Any binder for a U-box domain faces a chemical problem: this small, loop-rich fold mixes nonpolar side chains with charges and exposed backbone. A partner has to bury the greasy parts while replacing the hydrogen bonds that polar groups give up when water leaves. Here the target was a U-box domain-containing protein from barley (Hordeum vulgare subsp. vulgare), and the binder was a 118-residue nanobody. None of these binders was made or assayed, so every structure and every effect on binding is a prediction.

Target sequence: MLAMDNLRDRKLAEQRTRDSDIPEYLTCPLCGQVMIDPVTIATGKTFDQQFLKDWFEKKGLVCPLTGEPVSGAIVRNERIRGYLKEWEDSKAELITKVQSRISYKP

Starting nanobody: QVQLQESGGGLVQAGGSLRLSCAASGYTGPFNLMGWYRQAPGKEREFVAAININGNPDYADSVKGRFTISRDNAKNTVYLQMNSLKPEDTAVYYCAAIPVSDDMDTYWGQGTQVTVSS

The predicted pose of the binder on its target:
Amino acid sequence: MLAMDNLRDRKLAEQRTRDSDIPEYLTCPLCGQVMIDPVTIATGKTFDQQFLKDWFEKKGLVCPLTGEPVSGAIVRNERIRGYLKEWEDSKAELITKVQSRISYKP
Amino acid sequence: QVQLQESGGGLVQAGGSLRLSCAASGYTGPFNLMGWYRQAPGKEREFVAAININGNPDYADSVKGRFTISRDNAKNTVYLQMNSLKPEDTAVYYCAAIPVSDDMDTYWGQGTQVTVSS
């Protein structure tokens, strides 16, 4: 059953791999999708920035996971962003390597 | 309409264990998040543990290492195994769940009492 039907959720699902090999720390703690733009809030929890924007607009300035009030301040999580890039680069490298081997095998 | 029913609360001595369960009904779709929150007398409700649709858990620092959250997606049921219980764990424990939806609605159970005596 599909309960998600807005354009943003479909775009996020289409842009992200749903491979079970995705490291847990690269995924949103609420929805489990790979984060596009990880940001950290005052409770120390990291979420996708667009998800937090929508959450704050709809539910107010509270942490989606803990329910604690927050100021709305966010800090870009450069560490997680770096890990996302490394993970994406290693996927791209593996795909290229497989394609190269197929090309060389007559 | 989503309805959440907690069970498994009770009275237990310090150092003991309890297992809480929460079953969802009135909704057959998936939940992004299922979790447990607790409220002690005279205090604000606080986060205990949550587990997302992929089975990845998160815990409050005060319970990490002692409590284990798990979920059964086929039954839309979430569990909280509570070990090494302390008197400060005494509270009403509430189940909460967030369906996969645009509304980002949080649904709450009625709560189950956990009392830890020394």
């Amino acid at each position: 059953m599909l309960a998600m039907d807005n354009l943003r959720d479909r775009k996020l699902a289409e842009q992200r791999t749903r491979d079970s090999d995705i490291p847990e720390y690269l995924t949103c703690p609420l929805c489990g999708q790979v984060m596009i733009d990880p940001v950290t809030i005052a409770t120390g929890k990291t979420f996708d920035q667009q998800f937090l924007k929508d959450w704050f607009e709809k539910k107010g300035l509270v942490c989606p996971l803990t329910g604690e009030p927050v100021s709305g301040a966010i800090v870009r999580n450069e560490r997680i962003r770096g890990y996302l890039k490394e993970w994406e680069d290693s996927k791209a490298e593996l795909i290229t390597k497989v394609q190269s081997r197929i090309s060389y095998k007559p | 309409q989503v309805q959440l029913q907690e069970s498994g609360g009770g009275l237990v001595q310090a150092g003991g264990s309890l297992r809480l369960s929460c079953a969802a009904s009135g909704y057959t779709g998936p939940f992004n998040l299922m979790g447990w929150y607790r409220q002690a007398p005279g205090k604000e409700r606080e986060f205990v543990a949550a587990i997302n649709i992929n089975g990845n858990p998160d815990y409050a620092d005060s319970v990490k290492g002692r409590f284990t959250i798990s979920r059964d997606n086929a039954k839309n049921t979430v569990y909280l195994q509570m070990n090494s219980l302390k008197p400060e764990d005494t509270a009403v424990y509430y189940c909460a769940a967030i369906p996969v939806s645009d509304d980002m609605d949080t649904y709450w159970g009625q709560g189950t009492q956990v009392t830890v005596s020394s």

Residues are numbered sequentially along each chain, not by an antibody scheme. Each trial applied one or more swaps to the parent sequence, meaning the best design up to that point, and was compared with it. The starting nanobody had no reliable modelled position on the target.

Trial 1 made Met104Phe in the binder's CDR3, replacing a flexible, sulfur-containing chain that had no assignable partner with a rigid ring. The variant ranked lower and was set aside. It too failed to settle on the target, so no contact could explain the difference.

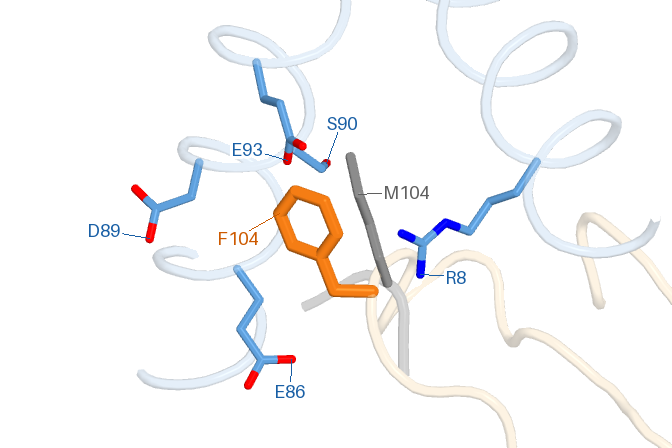
Met104Phe, with the old binder laid onto the new pose, near target Arg8, Glu86, Asp89, Ser90 and Glu93; in close-ups the old side chain is gray, the new one orange and the target's residues blue. Each close-up shows one of several predicted models, with close polar atoms joined by dashes; the text goes by what most predictions agree on, which may be fewer bonds.

Trial 2 combined Asp102Leu/Asp105Tyr, exchanging two CDR3 carboxylates, neither with a known contact, for larger uncharged groups. The pair was predicted to be harmful. The binder's placement stayed uncertain, and the two effects could not be separated.

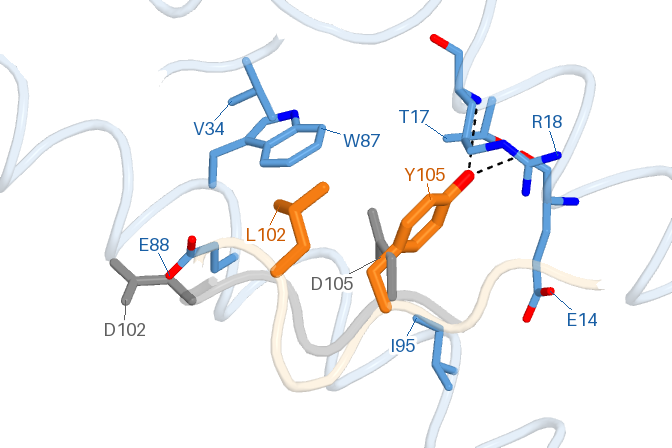
Asp102Leu/Asp105Tyr, with the old binder laid onto the new pose, near target Glu14, Thr17, Arg18, Val34, Trp87, Glu88 and Ile95.

In trial 3, Thr106Ile removed a hydroxyl with no defined partner from CDR3 while keeping the branched shape. This ranked below the parent sequence. No dependable interface emerged to suggest why.

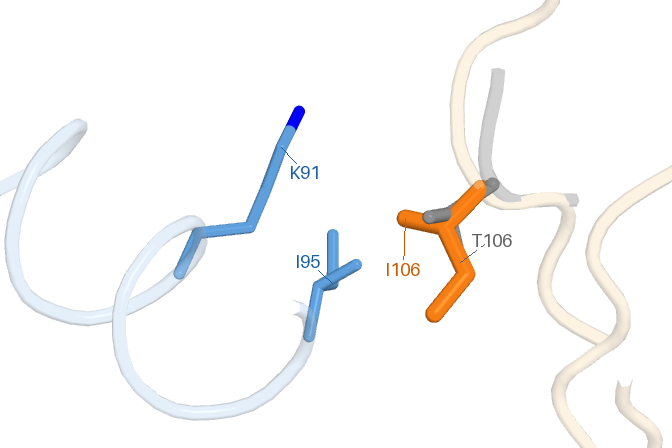
Thr106Ile, with the old binder laid onto the new pose, near target Lys91 and Ile95.

Trial 4, Val100Leu, added one carbon to another CDR3 side chain without an established contact. The swap was predicted to be deleterious, and the model again offered no trustworthy complex to interpret.

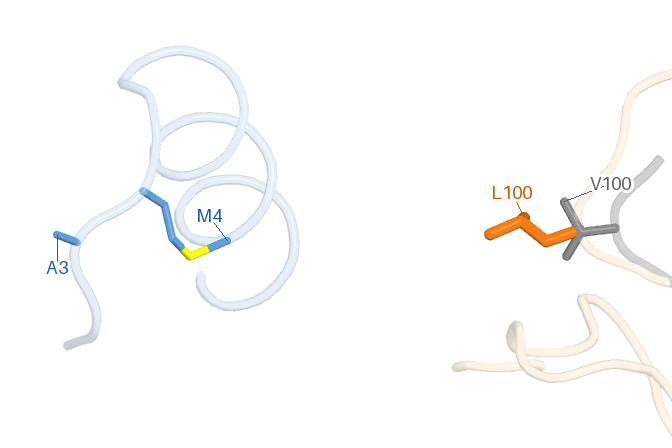
Val100Leu, shown with target Ala3 and Met4.

Trial 5 joined two CDR2 swaps to one in CDR3, as Asn52Leu/Asp58Ser/Asp105Tyr. None of the three polar residues being replaced could yet be matched to a target partner. The combination ranked lower and remained without a credible docking, so the starting sequence stayed the parent.

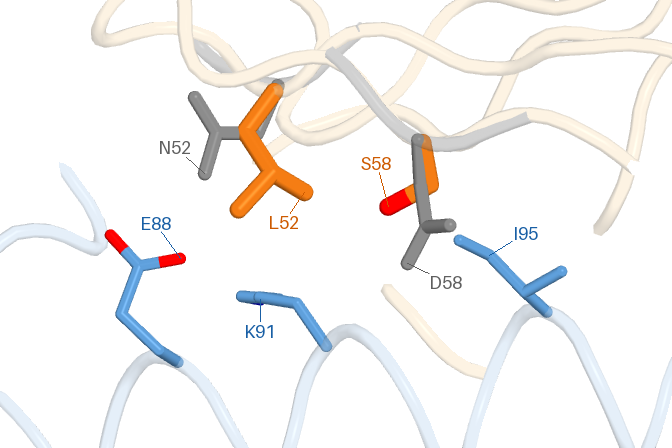
Asn52Leu/Asp58Ser, with the old binder laid onto the new pose, near target Glu88, Lys91 and Ile95.

Trial 6 made Asn56Tyr in CDR2, where the short amide likewise had no assignable contact. This swap was predicted to be beneficial, and the variant became the parent sequence. The nanobody now took up a definite position, with Tyr56 hydrogen-bonding to the backbone of target Ile22 and lying against target Glu24. Tyrosine offers a flat packing surface and a polar tip at the end of a long reach. That combination probably let it anchor CDR2 where asparagine was too short to do so.

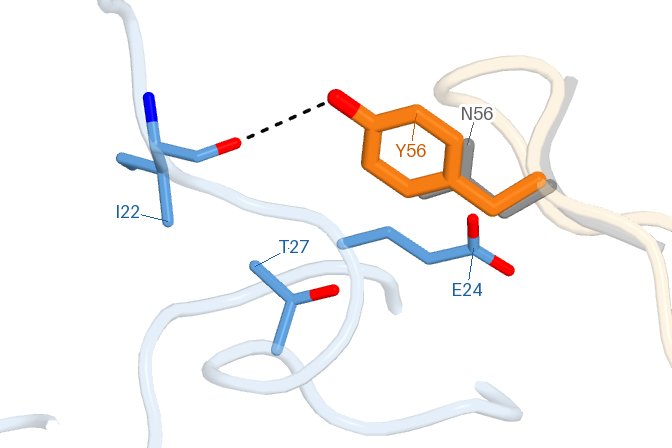
Asn56Tyr, shown with target Ile22, Glu24 and Thr27.

Trial 7 tested Pro57His/Asp102Ser. In CDR2, Pro57 only grazed target Glu24, while in CDR3, Asp102 made a backbone hydrogen bond to target Lys58. The variant ranked lower and was dropped, and its docking was no longer well defined. Losing proline's rigidity beside Tyr56 might have loosened CDR2, or serine might have altered the CDR3 turn, but the pairing left either swap open to blame.

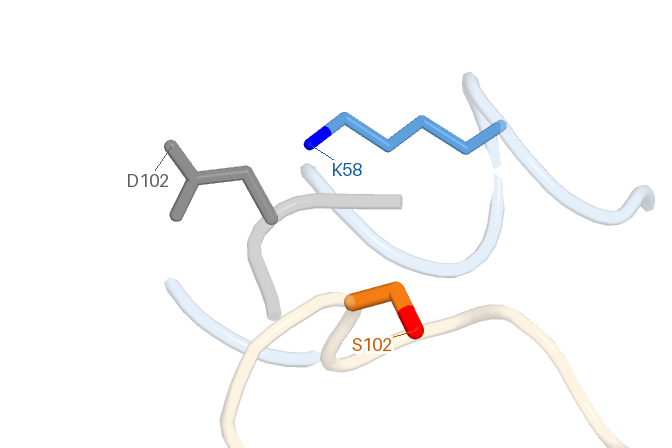
Asp102Ser, with the variant laid onto the earlier design's pose, beside target Lys58.

Trial 8 brought together Tyr59Phe/Met104Phe. The binder's Tyr59, in CDR2, made glancing contact with target Lys45. Met104 rested on target Phe51 and Trp55 and had a backbone hydrogen bond to target Lys59. The pair was predicted to be helpful, and both swaps were carried forward.

The binder's Phe59 still only brushed target Lys45. Phe104 kept the methionine's contacts and extended its packing to target Asp54, Lys58 and Lys59, although a salt bridge from binder Asp105 to target Lys59 disappeared. A ring plausibly suited this helical patch, where two aromatics lie among the long aliphatic stems of lysines. Still, the gain belonged to the pair. Met104Phe alone had ranked lower in trial 1, so its value apparently depended on the rest of the binder.

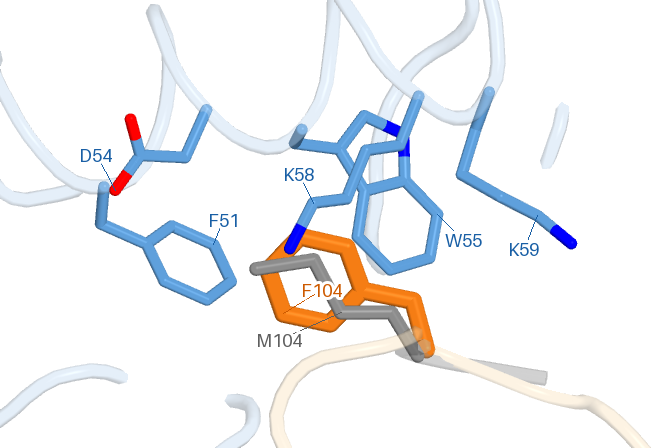
Met104Phe, shown with target Phe51, Asp54, Trp55, Lys58 and Lys59.

Trial 9 applied Thr106Ile to this new parent sequence, in which the threonine just reached target Lys59. The variant ranked far lower, and the model lost its confidence in the complex. So faint a contact hardly explained so large a drop. Perhaps CDR3, as it was then built, could not accommodate the bulkier nonpolar group.

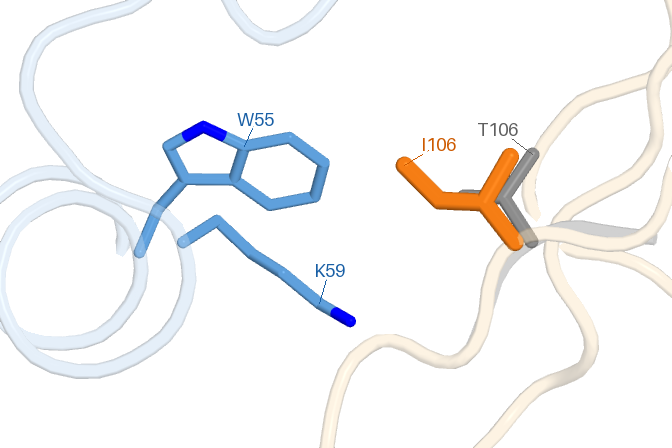
Thr106Ile, shown with target Trp55 and Lys59.

Trial 10 paired Asp58Ser/Ile98Ala. The binder's Asp58, in CDR2, formed a salt bridge with target Lys45 and packed against target Leu65, while Ile98 in CDR3 leaned on target Leu30 and Trp55. Shortening both was predicted to be strongly deleterious, and no reliable arrangement survived. Serine cannot supply the countercharge and alanine covers much less nonpolar surface, so either loss, or both, could have been responsible.

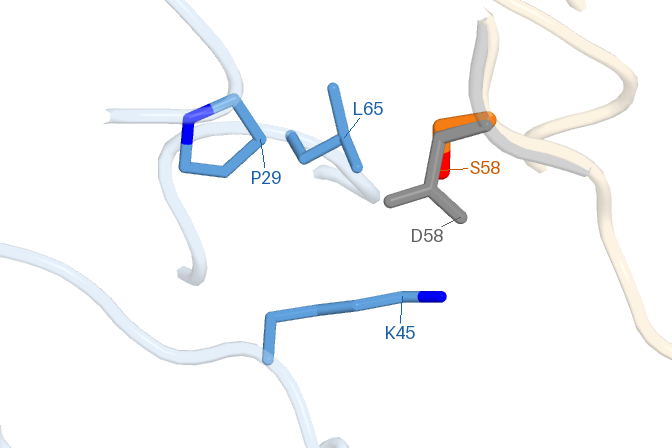
Asp58Ser, with the variant laid onto the earlier design's pose, near target Pro29, Lys45 and Leu65.

Trial 11 made Leu33Val/Asn52Trp. Leu33 in CDR1 sat against target Leu30 and Leu65, and Asn52 in CDR2 hydrogen-bonded to the backbone of target Cys28 and Pro29. This design fell far below the parent sequence in rank and could not be placed with confidence. Valine may have been too short to reach both leucines, and an indole may have been too large for a spot where a small amide met the backbone. Neither idea was tested alone.

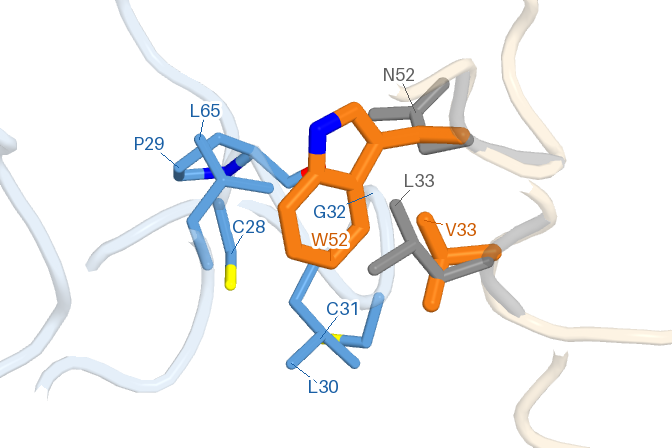
Leu33Val/Asn52Trp, with the variant laid onto the earlier design's pose, along target Cys28 to Gly32 and Leu65.

Trial 12, Phe104Asn, put a small amide in place of the ring that covered target Phe51, Asp54, Trp55, Lys58 and Lys59. It was predicted to be very harmful, and the docking became uncertain. Asparagine has the same backbone to offer for hydrogen bonding, so the likelier cause was the loss of nonpolar packing.

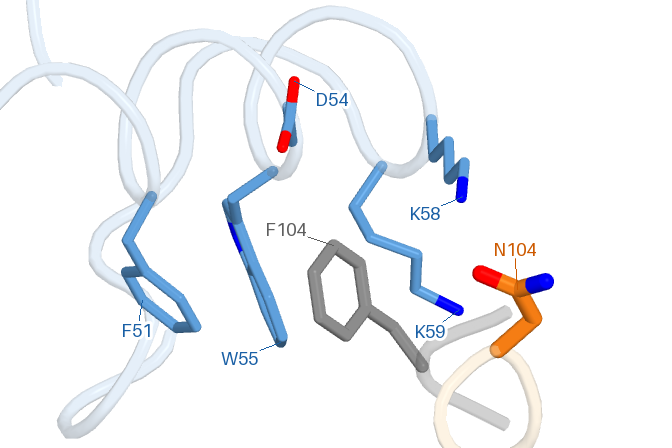
Phe104Asn, with the variant laid onto the earlier design's pose, beside target Phe51, Asp54, Trp55, Lys58 and Lys59.

Trial 13 replaced the same ring, on the same helical patch, by way of Phe104Leu. This too ranked much lower, with no dependable interface. Hydrophobicity alone was apparently insufficient. Methionine had supported a defined complex earlier, so a ring was not strictly required, but leucine's shorter, forked chain may have lacked both the reach of methionine and the flat face of phenylalanine.

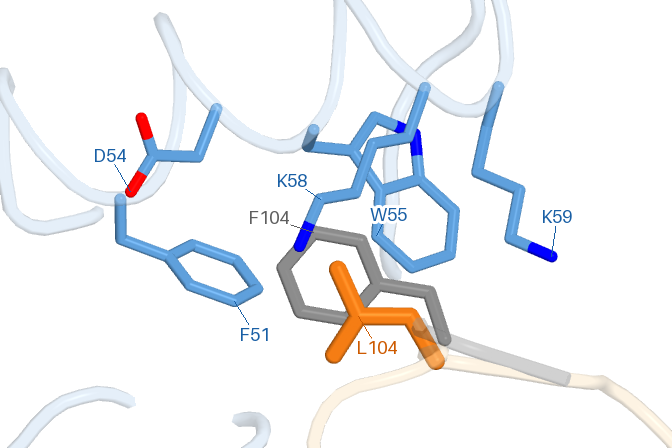
Phe104Leu, shown with target Phe51, Asp54, Trp55, Lys58 and Lys59.

In trial 14, Phe104Trp exchanged the phenyl ring on that patch for an indole. The variant ranked higher and took over as the parent sequence. Trp104 kept the packing against target Phe51, Trp55 and Lys59, along with the backbone hydrogen bond to Lys59. It gave up packing on target Lys58, but reached target Leu30 and hydrogen-bonded to target Asp54. The indole probably helped by pairing a broader nonpolar face with an NH donor, which suits an aromatic patch bordered by an acid.

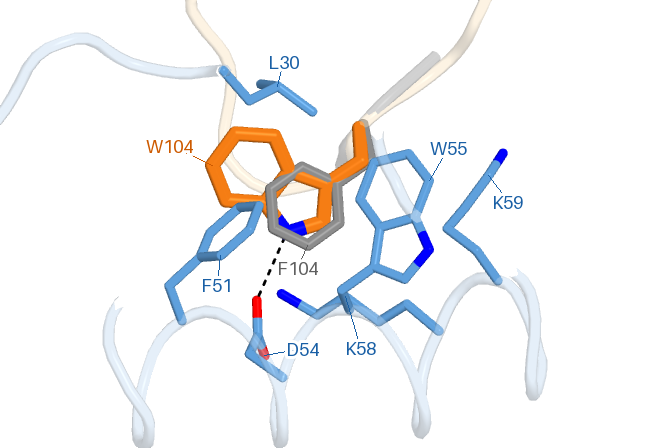
Phe104Trp, shown with target Leu30, Phe51, Asp54, Trp55, Lys58 and Lys59.

Trial 15 tested Asn32Asp/Pro57Ala. The binder's Asn32, in CDR1, lay against target Cys31, and Pro57 was still only skimming target Glu24. The predicted effect was severely deleterious, and the binder no longer docked convincingly. A carboxylate would be costly to bury beside the target loop, and alanine would relax the CDR2 backbone. Both variants that removed Pro57 had ranked lower, but each carried a second swap, so the case for proline stayed circumstantial.

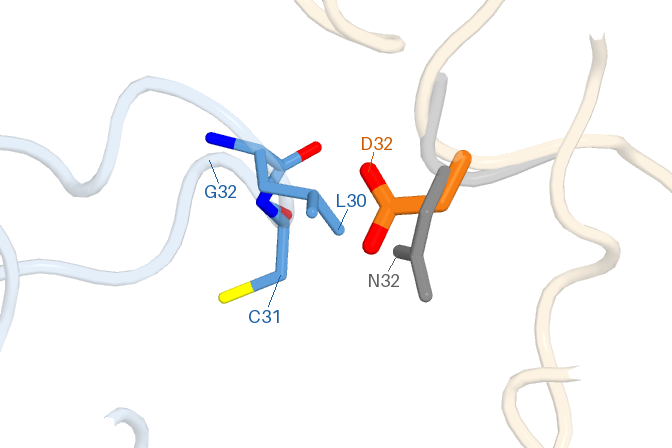
Asn32Asp, with the variant laid onto the earlier design's pose, beside target Leu30, Cys31 and Gly32.

Trial 16 made Asp105Asn, neutralizing a CDR3 residue that had only marginal contact with target Lys59 while preserving its size. The design ranked far lower and lost its defined position. The direct contact did not account for this. The charge may have mattered at longer range, near target Lys58 and Lys59, or the carboxylate may have helped to shape CDR3.

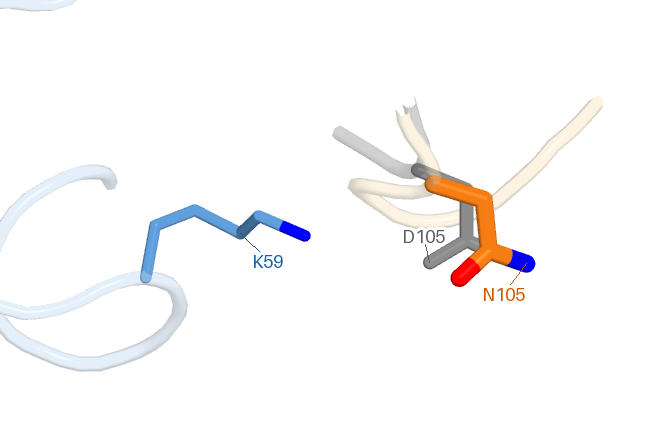
Asp105Asn, with the variant laid onto the earlier design's pose, beside target Lys59.

Trial 17 changed three CDR3 positions, as Pro99Arg/Trp104Phe/Thr106Ile. Pro99 had no persistent target contact, Trp104 filled the aromatic patch and hydrogen-bonded to target Asp54, and Thr106 lightly touched target Lys59. Together the swaps were predicted to be beneficial, and all three were kept.

Arg99 also made no lasting contact with the target. Phe104 resumed its earlier packing, without the hydrogen bond to target Asp54, and Ile106 now packed against target Lys59. Elsewhere, binder Asn32 gained a hydrogen bond to the backbone of target Cys31, while Ile98 lost its contact with target Trp55.

This sequence differed from the poorly ranked variant of trial 9 only by Pro99Arg, so that swap made the difference in the presence of Phe104 and Ile106. Its effect was presumably indirect, perhaps freeing the CDR3 backbone so that isoleucine could lie along the lysine. Whether Phe104 or Ile106 was itself an advantage over the residue it replaced remained unresolved.

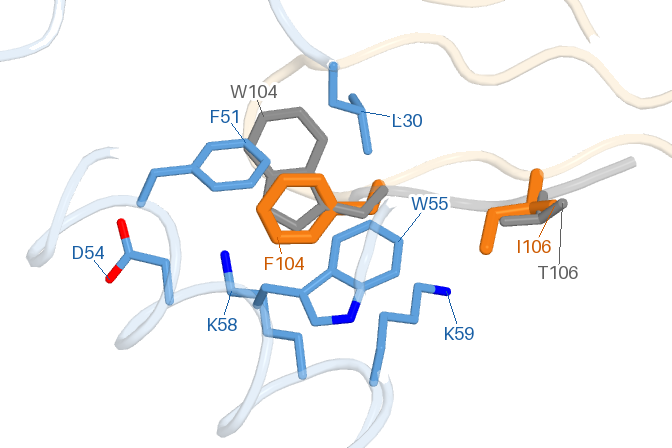
Trp104Phe/Thr106Ile, shown with target Leu30, Phe51, Asp54, Trp55, Lys58 and Lys59.

That variant was the best design overall, carrying Asn56Tyr/Tyr59Phe/Pro99Arg/Met104Phe/Thr106Ile. It ranked far higher than the starting nanobody, although its predicted interface was only moderately confident.

Final nanobody: QVQLQESGGGLVQAGGSLRLSCAASGYTGPFNLMGWYRQAPGKEREFVAAININGYPDFADSVKGRFTISRDNAKNTVYLQMNSLKPEDTAVYYCAAIRVSDDFDIYWGQGTQVTVSS

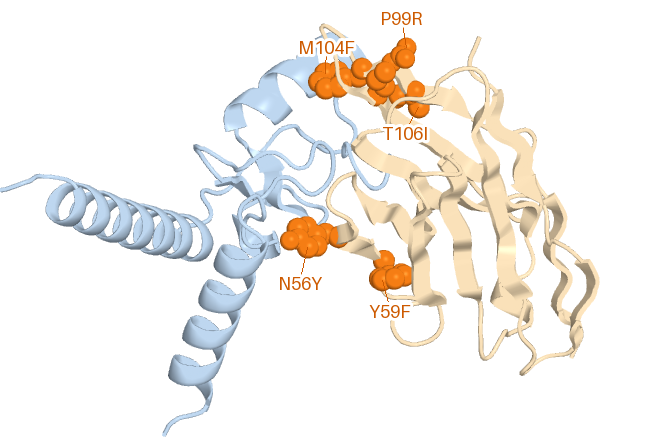
The whole final complex, with the target pale blue, the binder pale orange and the side chains that differ from the start as orange spheres.

On this target, the predictions favored an aromatic side chain at binder position 104, set against target Phe51 and Trp55 and the neighbouring lysines. Tryptophan ranked above phenylalanine in a direct comparison, while leucine and asparagine ranked far below it. They also favored tyrosine at binder position 56, long enough to reach the backbone of target Ile22 while packing on Glu24.

The rest of the modelled interface paired small amides with exposed backbone: binder Asn32, Asn52 and Asn54 bonded to target Cys31, Pro29 and Gly32, respectively. Target Leu30 and Leu65 were covered by the binder's nonpolar Leu33, Ile98 and framework Phe47, and framework Tyr37 hydrogen-bonded to the Leu65 backbone. Binder Asp58 supplied the countercharge to target Lys45, and Asp102 made a backbone hydrogen bond to target Lys58. These roles rested on modelled contacts and, at most, on combined swaps.

The predictions argued against shrinking the nonpolar contacts, adding bulk or charge at the backbone-binding amides, or removing the acid at binder position 58, though none of these was tested singly. They also disfavored neutralizing binder Asp105, despite its slight contact, and favored Ile106 only in the design that also replaced Pro99 with arginine.